# Nanobody substitutions at the surface of a four-helix bundle copper-binding protein

The surface covered by the nanobody comprised an acid-rich helical face of the target, a four-helix bundle copper-binding protein, together with its C-terminal tail. All structures and effects on binding were obtained by computation, and none was measured in an experiment.

Target sequence: MTTRPTAKENAKRFASVIQALQACEAACTHCATEFGKNGHAEAMARCIGVCTDCAEYCALTRKFLERNSEFAELLLEDCAEICSQCAEECDHHGQGHCSACATACRACLDACLKVAGVEAITAEPTVF

Starting nanobody sequence: QVQLQESGGGSVQPGGSLTLSCAASGYTFRTYDMGWFRQAPGKENEGVAAINRGDGSTTYADSVKGRFTISRDNAKDTVYLRMNSLKPEDTAIYYCASLLAAGPNTFYLAYWGQGTQVTVSS

This is the structural model for those sequences.
């Protein structure tokens, strides 16, 4: 007989990824807001859009994990992909909000993929 | 739906040349680092070459440096691997991949294709 892990068992397994998702959501929201304030909205449109999308997806993924939704783990790989693209977009901008967002997004994508069981490849200096 | 389709493989004698192509569709190609990896029979996957999405900088495995060149064409959503001076040791199935960097030396393969066979023998 196959049983789903309990909410208590999943809460321990998901604690780190939930914290990473919260941090990523906050950092991406802040980054998008700061670009809007600085009068660079047109020039930064892709960055603002990707950060907004990333923040919303992180929040959704976090809520599914917190409720022990049977579909929560389906969101993890998509969330990681969005976080990866957000981090890369933020790297193109040298402002402090962008650096913090990129860092949080990379920590979040790593946390999501570890929970999803996706195999990482460690790159040597000459290979990946 | 995301697709990566490798082509250009085949059989060649040692010292020969091949150029592999990888056509991408179903996602925003220009926003990913791209790479080639290979798997020879009975061996683990080996990263071969990677190219950065922004500045186009490249990295290569030591075993292929000076012989292989990776390039990309964002207008055509295509990545290439030009292989010169091929050796029997280069015989493998070659895969292209879109990469997710989680750190300086940690990568996840986001998408990859079905592979194309390269055989180098007399």
């Amino acid at each position: 007989m196959t049983t789903r892990p309990t909410a208590k068992e999943n809460a321990k397994r998901f604690a780190s990824v939930i914290q990473a998702l919260q941090a990523c959501e906050a950092a991406c929201t802040h980054c998008a807001t700061e670009f809007g304030k600085n009068g660079h909205a047109e020039a930064m449109a892709r960055c603002i859009g990707v950060c907004t999308d990333c923040a919303e997806y992180c929040a959704l993924t976090r809520k599914f994990l917190e409720r022990n939704s049977e579909f929560a783990e389906l969101l993890l790989e998509d969330c990681a992909e969005i976080c990866s693209q957000c981090a890369e977009e933020c790297d193109h901008h040298g402002q402090g909000h962008c650096s913090a967002c990129a860092t949080a997004c990379r920590a979040c994508l790593d946390a999501c993929l570890k929970v999803a069981g996706v195999e990482a490849i460690t790159a040597e200096p000459t290979v990946f | 739906q995301v697709q990566l389709q490798e082509s250009g493989g085949g059989s060649v004698q040692p010292g020969g040349s091949l150029t592999l192509s990888c056509a991408a569709s179903g996602y925003t190609f220009r926003t990913y680092d791209m790479g080639w990896f290979r798997q020879a029979p009975g061996k683990e996957n080996e990263g071969v070459a990677a190219i950065n999405r922004g500045d186009g900088s490249t990295t290569y495995a030591d075993s292929v440096k000076g012989r292989f060149t990776i390039s990309r064409d964002n207008a055509k959503d295509t990545v290439y691997l030009r292989m010169n001076s091929l050796k029997p040791e280069d015989t493998a199935i070659y895969y292209c991949a879109s990469l997710l960097a989680a750190g300086p030396n940690t990568f996840y393969l986001a998408y990859w294709g079905q592979g194309t066979q390269v055989t180098v023998s007399s």

Residues were numbered sequentially along each chain, without an antibody numbering scheme. Each candidate was built on the running best and compared with it.

## T106S + Y111D

With T106S + Y111D, predicted binding stayed put. These CDR3 substitutions trimmed a threonine and replaced an aromatic ring with an acid. Neither this candidate nor the starting design could be placed reliably on the target, and the starting design was kept.

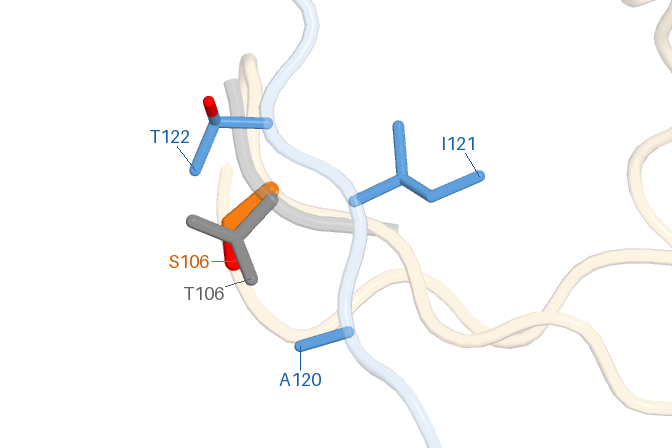
T106S near target Ala120, Ile121 and Thr122, with the old side chain gray, the new one orange and target residues blue. These views use one predicted model apiece and draw its polar contacts as dashes; only those that persist from model to model count as bonds in the text.

## Y32R + L100Q + Y108K + L109W

With Y32R + L100Q + Y108K + L109W in place, predicted binding was weaker than for the running best. Positive charge entered CDR1 and CDR3, and two CDR3 leucines were replaced. No dependable pose emerged, so contacts could not explain the decline.

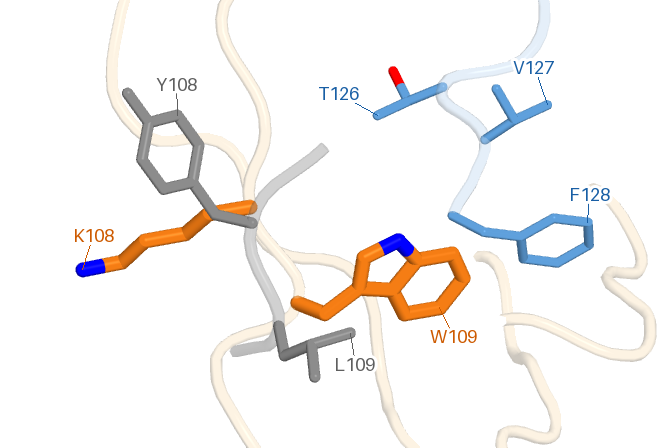
Y108K and L109W near target Thr126, Val127 and Phe128, with the old binder laid onto the new pose.

## T31Y + L99P + A102R + F107R

Binding was modelled for T31Y + L99P + A102R + F107R, which hurt it. CDR1 gained a tyrosine, and CDR3 two arginines and a backbone-restricting proline. Placement remained uncertain, leaving the cause unresolved.

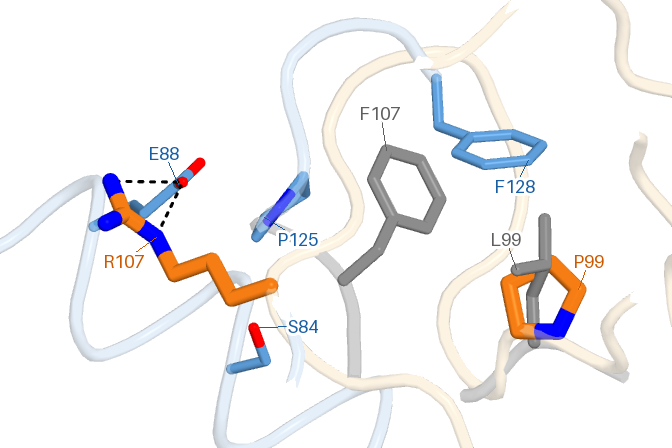
F107R and L99P near target Ser84, Glu88, Pro125 and Phe128, with the old binder laid onto the new pose.

## R30L + A110L

The R30L + A110L variant was set against the running best, and its predicted binding was far superior. A defined pose appeared, with binder Leu110 in CDR3 resting against target Glu81, while binder Leu30 in CDR1 made no persistent contact. The larger nonpolar side chain at 110 may have helped seat the loop, although neither substitution was tested alone. Both were carried forward.

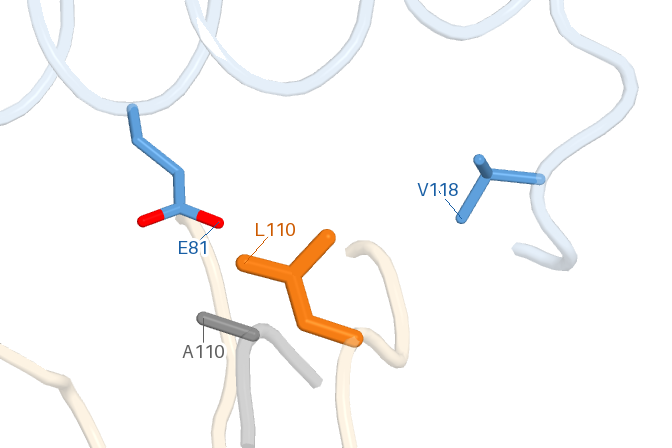
A110L beside target Glu81 and Val118.

## T59A + A102K + Y108H + Y111R

With T59A + A102K + Y108H + Y111R, predicted binding fell sharply, and the pose became unreliable. In CDR3, Tyr108 had hydrogen-bonded to target Asp110 and lain against target Leu113, Val118 and Ala120. Binder Tyr111 had hydrogen-bonded to target Glu81, binder Ala102 had touched target Asp110, and Thr59 in CDR2 had only grazed the tail. Basic side chains apparently could not compensate for the tyrosines, despite the nearby acids.

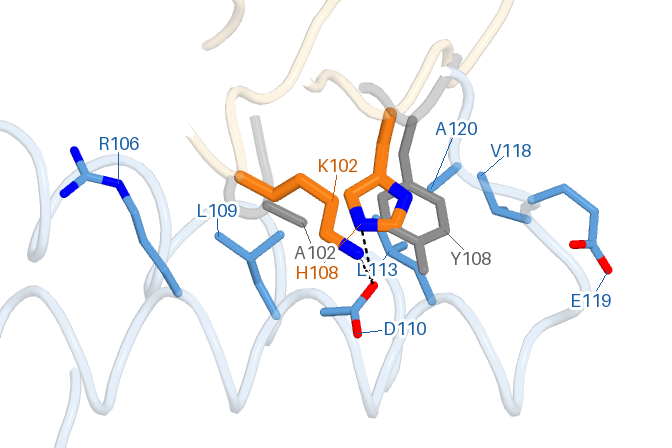
Y108H and A102K near target Arg106, Asp110, Leu113 and Val118.

## L100F + N105G

With L100F + N105G in place, predicted binding was much weaker than for the running best, and no clear pose remained. Binder Leu100 had sat against target Ala80, Glu81 and Ser84, while binder Asn105 had shared a backbone hydrogen bond with target Ala123. Phenylalanine may have been too bulky against the helix, or glycine may have loosened CDR3.

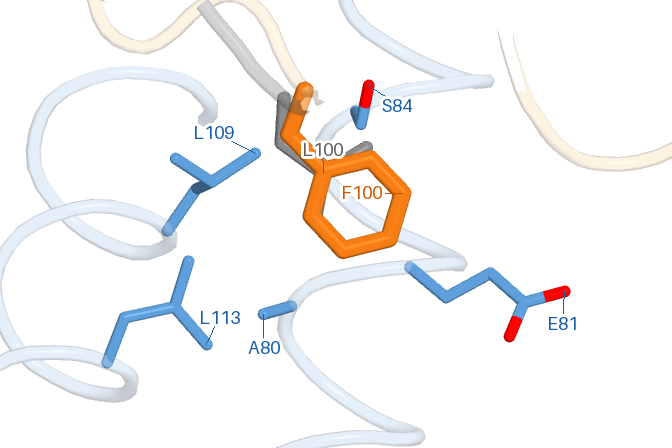
L100F near target Ala80, Glu81, Ser84, Leu109 and Leu113.

## Y32G + G54P + A101M + F107K

Binding was modelled for Y32G + G54P + A101M + F107K, which neither helped nor hurt. The pose shifted, and binder position 32 lost its hydrogen bond to target Glu81. Binder positions 54 and 101 had little contact before or after. Binder Lys107 retained the backbone hydrogen bond to target Ile121, which needs no particular side chain. New contacts elsewhere may have offset the losses, and the running best was retained.

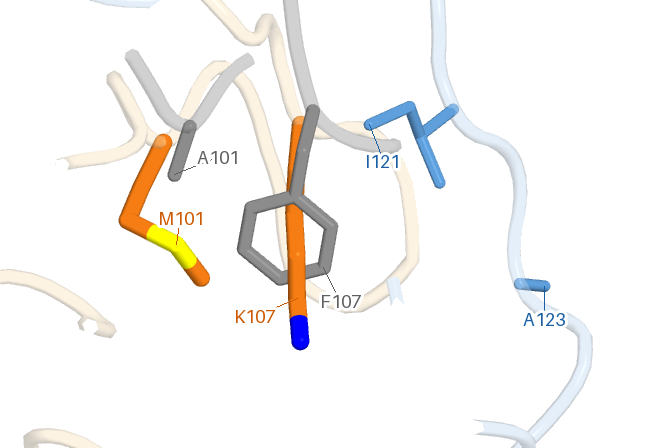
F107K and A101M with target Ile121 and Ala123.

## F29N + Y32R + A101I + T106R

Against the running best, the F29N + Y32R + A101I + T106R variant was superior in predicted binding. In a shifted pose, Arg32 in CDR1 exchanged the tyrosine's hydrogen bond to target Glu81 for salt bridges with target Glu77 and Asp78. Binder Arg106 paired with target Asp110 and formed a backbone hydrogen bond with target Ala123, whereas threonine had only brushed the tail. The backbone of binder Ile101 bonded to target Ser84, and binder Asn29 made no stable contact.

Charge complementarity plausibly contributed, although Y32R had also appeared in an earlier, weaker combination. All four substitutions were carried forward.

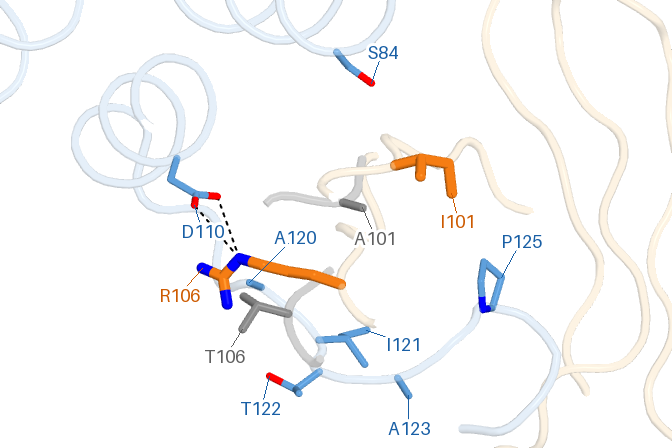
T106R and A101I near target Ser84, Asp110, Ala120 and Ala123.

## I101D + G103F + F107I + L109Y

With I101D + G103F + F107I + L109Y, predicted binding went down. The backbone hydrogen bond of binder residue 101 moved from target Ser84 to target Arg106. Binder Phe103 reached target Asp110, and binder Tyr109 preserved contact with target Ile121. Binder Ile107 lacked the phenylalanine's contacts with target Glu124 and Pro125. The pose shifted and binder Arg32 traded its acidic partners for target Glu81, so no single cause was evident.

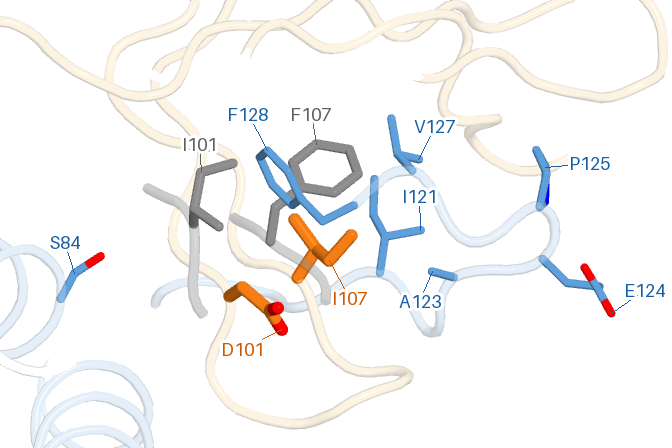
F107I and I101D near target Ser84, Ile121, Pro125 and Phe128.

## L30R + I101L + P104H + F107S

With L30R + I101L + P104H + F107S in place, predicted binding was far weaker than for the running best. Binder Phe107 had spread across the tail from target Ile121 to Phe128. Serine kept the backbone bond but lay against only Phe128, probably burying less nonpolar surface. Binder Leu101 lost the bond to target Ser84, binder Arg30 lost the leucine's contact with target Glu81, and binder His104 found no partner.

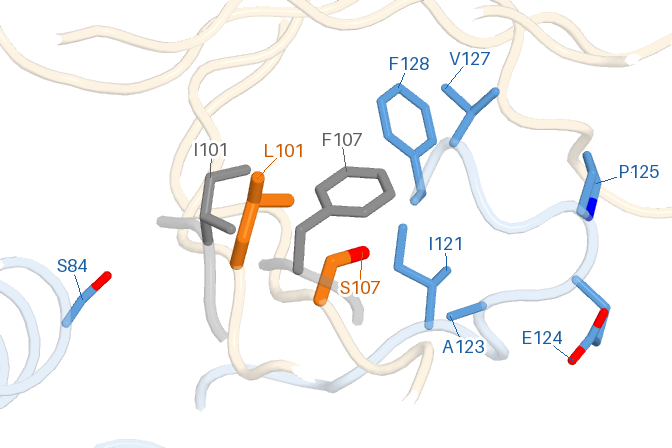
F107S and I101L near target Ser84, Ile121, Ala123, Pro125 and Phe128.

## F107I + Y108A

Binding was modelled for F107I + Y108A, which hurt it greatly. Binder Tyr108 had covered target Leu109, Leu113 and Val118 to Ala120 while hydrogen-bonding to target Asp110. Alanine reached only Ala120, and binder Ile107 again missed target Glu124 and Pro125. F107I had accompanied a milder decline in the earlier combination, which suggested, without proving, that losing the tyrosine was especially costly.

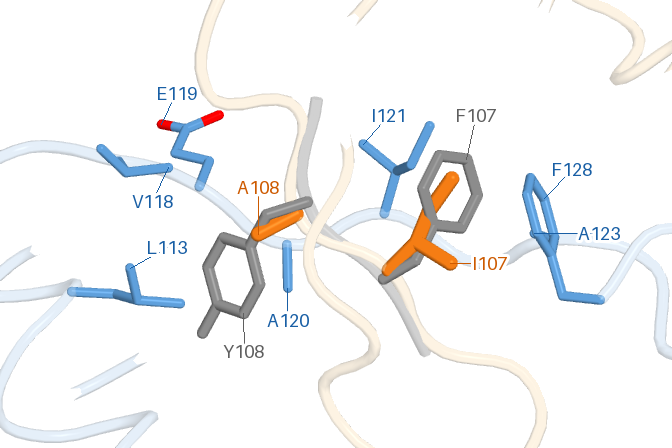
F107I and Y108A near target Leu113, Val118, Ala120, Ile121 and Phe128.

## L100D + L109G

Compared with the running best, the L100D + L109G variant was far inferior in predicted binding and lacked a credible pose. Binder Leu100 had lodged among target Ala80, Glu81, Ser84, Leu109 and Leu113, and binder Leu109 against target Ile121. Aspartate probably suited this partly nonpolar site beside an acid poorly, while glycine removed a side chain from the tail contact.

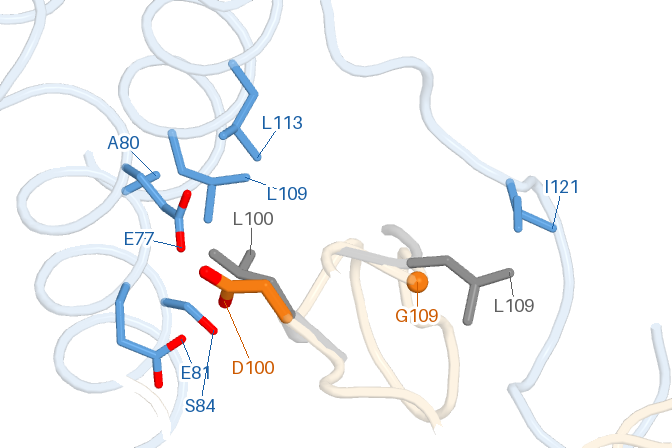
L100D and L109G near target Glu81, Leu113 and Ile121, with the variant laid onto the earlier design's pose.

## R32K + N52H + Y108R + L109I

With R32K + N52H + Y108R + L109I, predicted binding dropped steeply, and the placement became uncertain. The substitutions affected the salt bridges of binder Arg32, the hydrogen bond from Asn52 in CDR2 to target Glu88, and the broad footprint of binder Tyr108. Even the conservative change at binder position 109, beside target Ile121, could not be excluded as a cause.

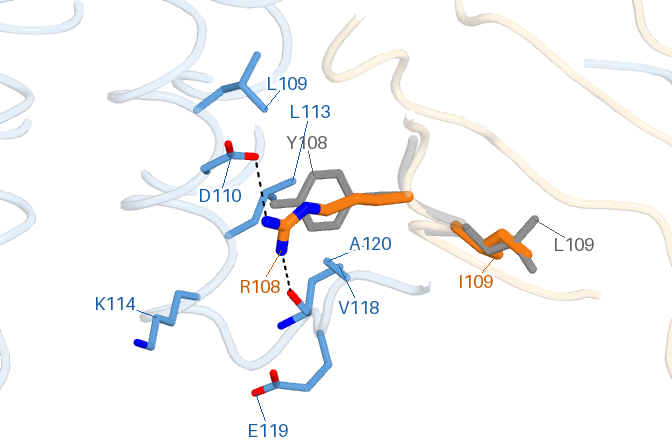
Y108R and L109I near target Asp110, Leu113, Val118 and Glu119.

## Y27D + D33W + A50Y + L100V

With Y27D + D33W + A50Y + L100V in place, predicted binding was stronger than for the running best. Tyr50 in CDR2 lay against target Pro125 and Thr126, which alanine had only skimmed. Binder Val100 kept only target Leu113 from the leucine's contacts. In CDR1, Trp33 made no lasting contact, and Asp27 sat near the like-charged target Asp78.

Binder Arg32 left target Glu77 and Asp78 to bond with target Glu81, Ser84 and Glu88. This rearrangement and the added tail contact may have outweighed the drawbacks. All four substitutions were carried forward.

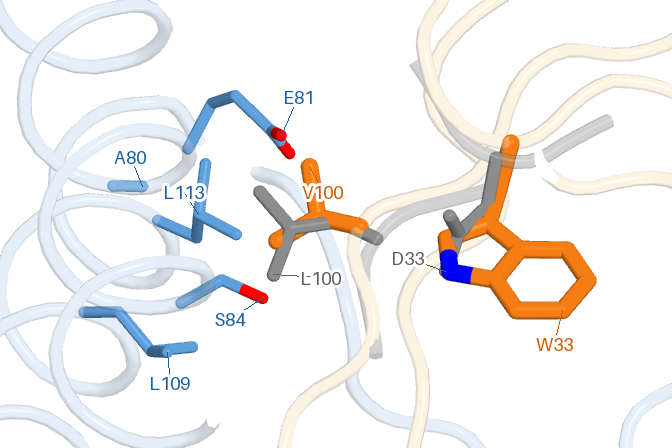
L100V and D33W near target Ala80, Glu81, Ser84, Leu109 and Leu113.

## N29R + I101S + A102V + L109I

Binding was modelled for N29R + I101S + A102V + L109I, which hurt it substantially. Binder Asn29, by then hydrogen-bonded to target Asp78, became an arginine that only grazed target Glu81. Binder Val102 lacked alanine's backbone bond to target Arg106. Binder Ser101 still bonded to target Ser84, and binder Ile109 sat closer to target Ile121. The lost hydrogen bonds offered a possible explanation.

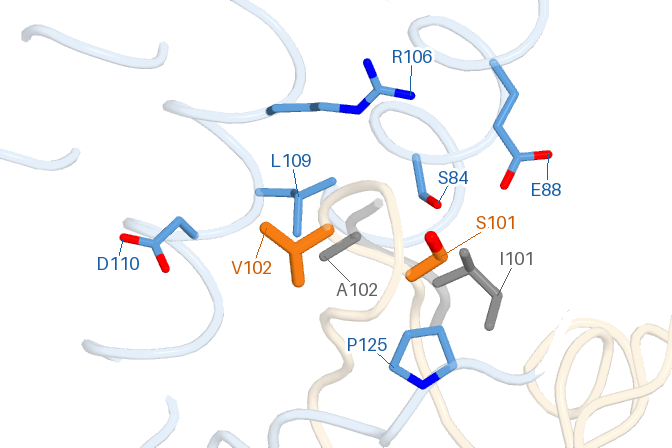
I101S and A102V near target Ser84, Arg106 and Leu109.

## N29K + G103Y + F107W + L110F

The N29K + G103Y + F107W + L110F variant was far inferior to the running best in predicted binding. The aromatic residues all found contacts: binder Tyr103 with target Arg106 and Asp110, binder Trp107 along the tail, and binder Phe110 with target Glu81, Leu113 and Val118. However, binder Lys29 no longer bonded to target Asp78, and binder Arg32 lost its salt bridge to target Glu81. The added bulk may have disturbed the seating of CDR1.

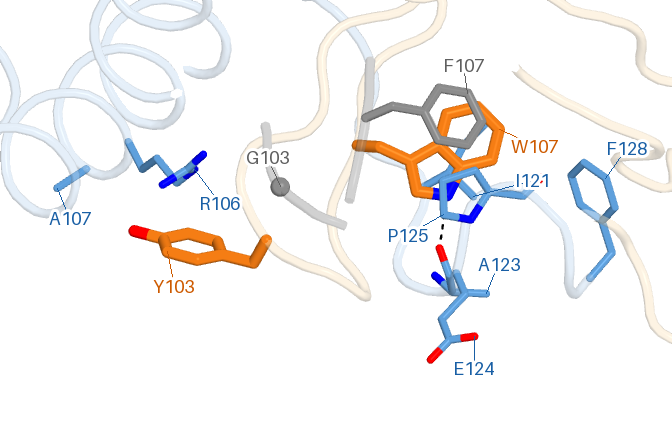
F107W and G103Y near target Arg106, Ile121, Ala123, Pro125 and Phe128.

## N29R + N105H + F107I + Y108R

With N29R + N105H + F107I + Y108R, predicted binding declined markedly, and the pose shifted. Binder Arg108 formed a salt bridge with target Asp110 but no longer covered target Leu109. Binder Ile107 touched only target Ile121, binder His105 lost the backbone bond to target Ala123, and binder Arg29 lost the bond to target Asp78. The new ion pair apparently could not offset these losses.

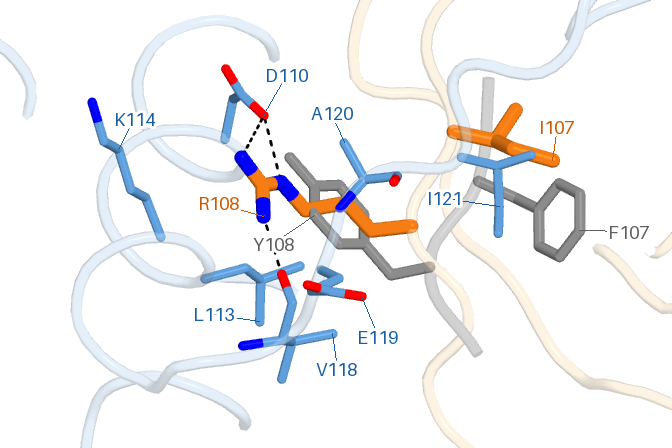
Y108R and F107I near target Asp110, Leu113, Lys114, Val118 and Ile121.

## N29H + R32K + I101T + N105V

With N29H + R32K + I101T + N105V in place, predicted binding was much weaker than for the running best. Binder His29, Thr101 and Val105 preserved the hydrogen bonds to target Asp78, Ser84 and Ala123, respectively. Binder Lys32, however, lost the arginine's bonds to target Glu81, Ser84 and Glu88 and lay near the like-charged target Arg46. This implicated R32K, perhaps because lysine bridges several partners less readily than arginine, though it was not tested alone.

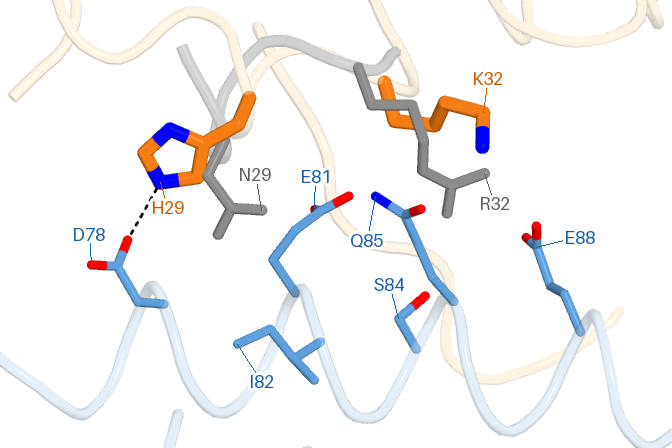
R32K and N29H near target Asp78, Glu81, Ser84, Gln85 and Glu88.

## The final design and the preferences of the target

The best design combined R30L + A110L, F29N + Y32R + A101I + T106R and Y27D + D33W + A50Y + L100V. Its interface was modelled with confidence, and its predicted binding far exceeded that of the starting design.

Final sequence: QVQLQESGGGSVQPGGSLTLSCAASGDTNLTRWMGWFRQAPGKENEGVAYINRGDGSTTYADSVKGRFTISRDNAKDTVYLRMNSLKPEDTAIYYCASLVIAGPNRFYLLYWGQGTQVTVSS

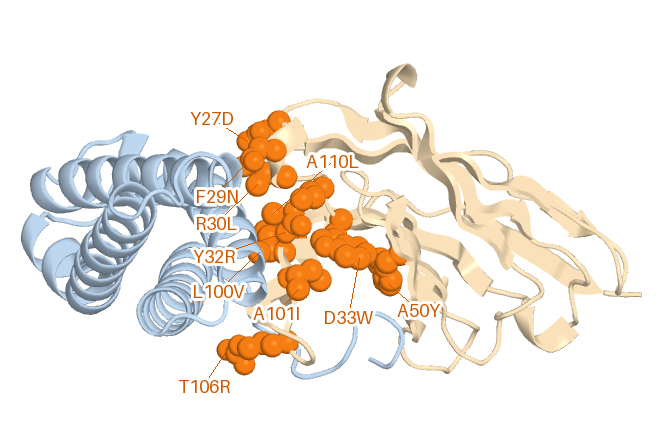
The whole final complex, with the target pale blue, the binder pale orange and side chains that differ from the start as orange spheres.

On the acidic helices, the predictions favored arginine at binder position 32, facing target Glu81 and Glu88, and at binder position 106, facing target Asp110. Binder Asn29 and Tyr111 added hydrogen bonds to target Asp78 and Glu77. They also favored aliphatic residues at binder positions 30, 100 and 110, and tyrosine at 108, whose ring and hydroxyl could serve both the nonpolar patch around target Leu113 and the adjacent Asp110.

Along the tail, the favored arrangement paired the backbones of binder residues 105 and 107 with target Ala123 and Ile121, with binder Phe107, Tyr50 and framework Phe37 covering target Pro125, Thr126 and Phe128. Phe107 was replaceable without net loss only before it had acquired its broad side-chain contacts.

Because substitutions came in groups, these preferences remained inferences. The predictions argued against replacing binder Tyr108, shrinking Phe107 in the final pose, placing lysine at 32, putting aspartate or phenylalanine at 100, and adding positive charge merely because the target was acidic.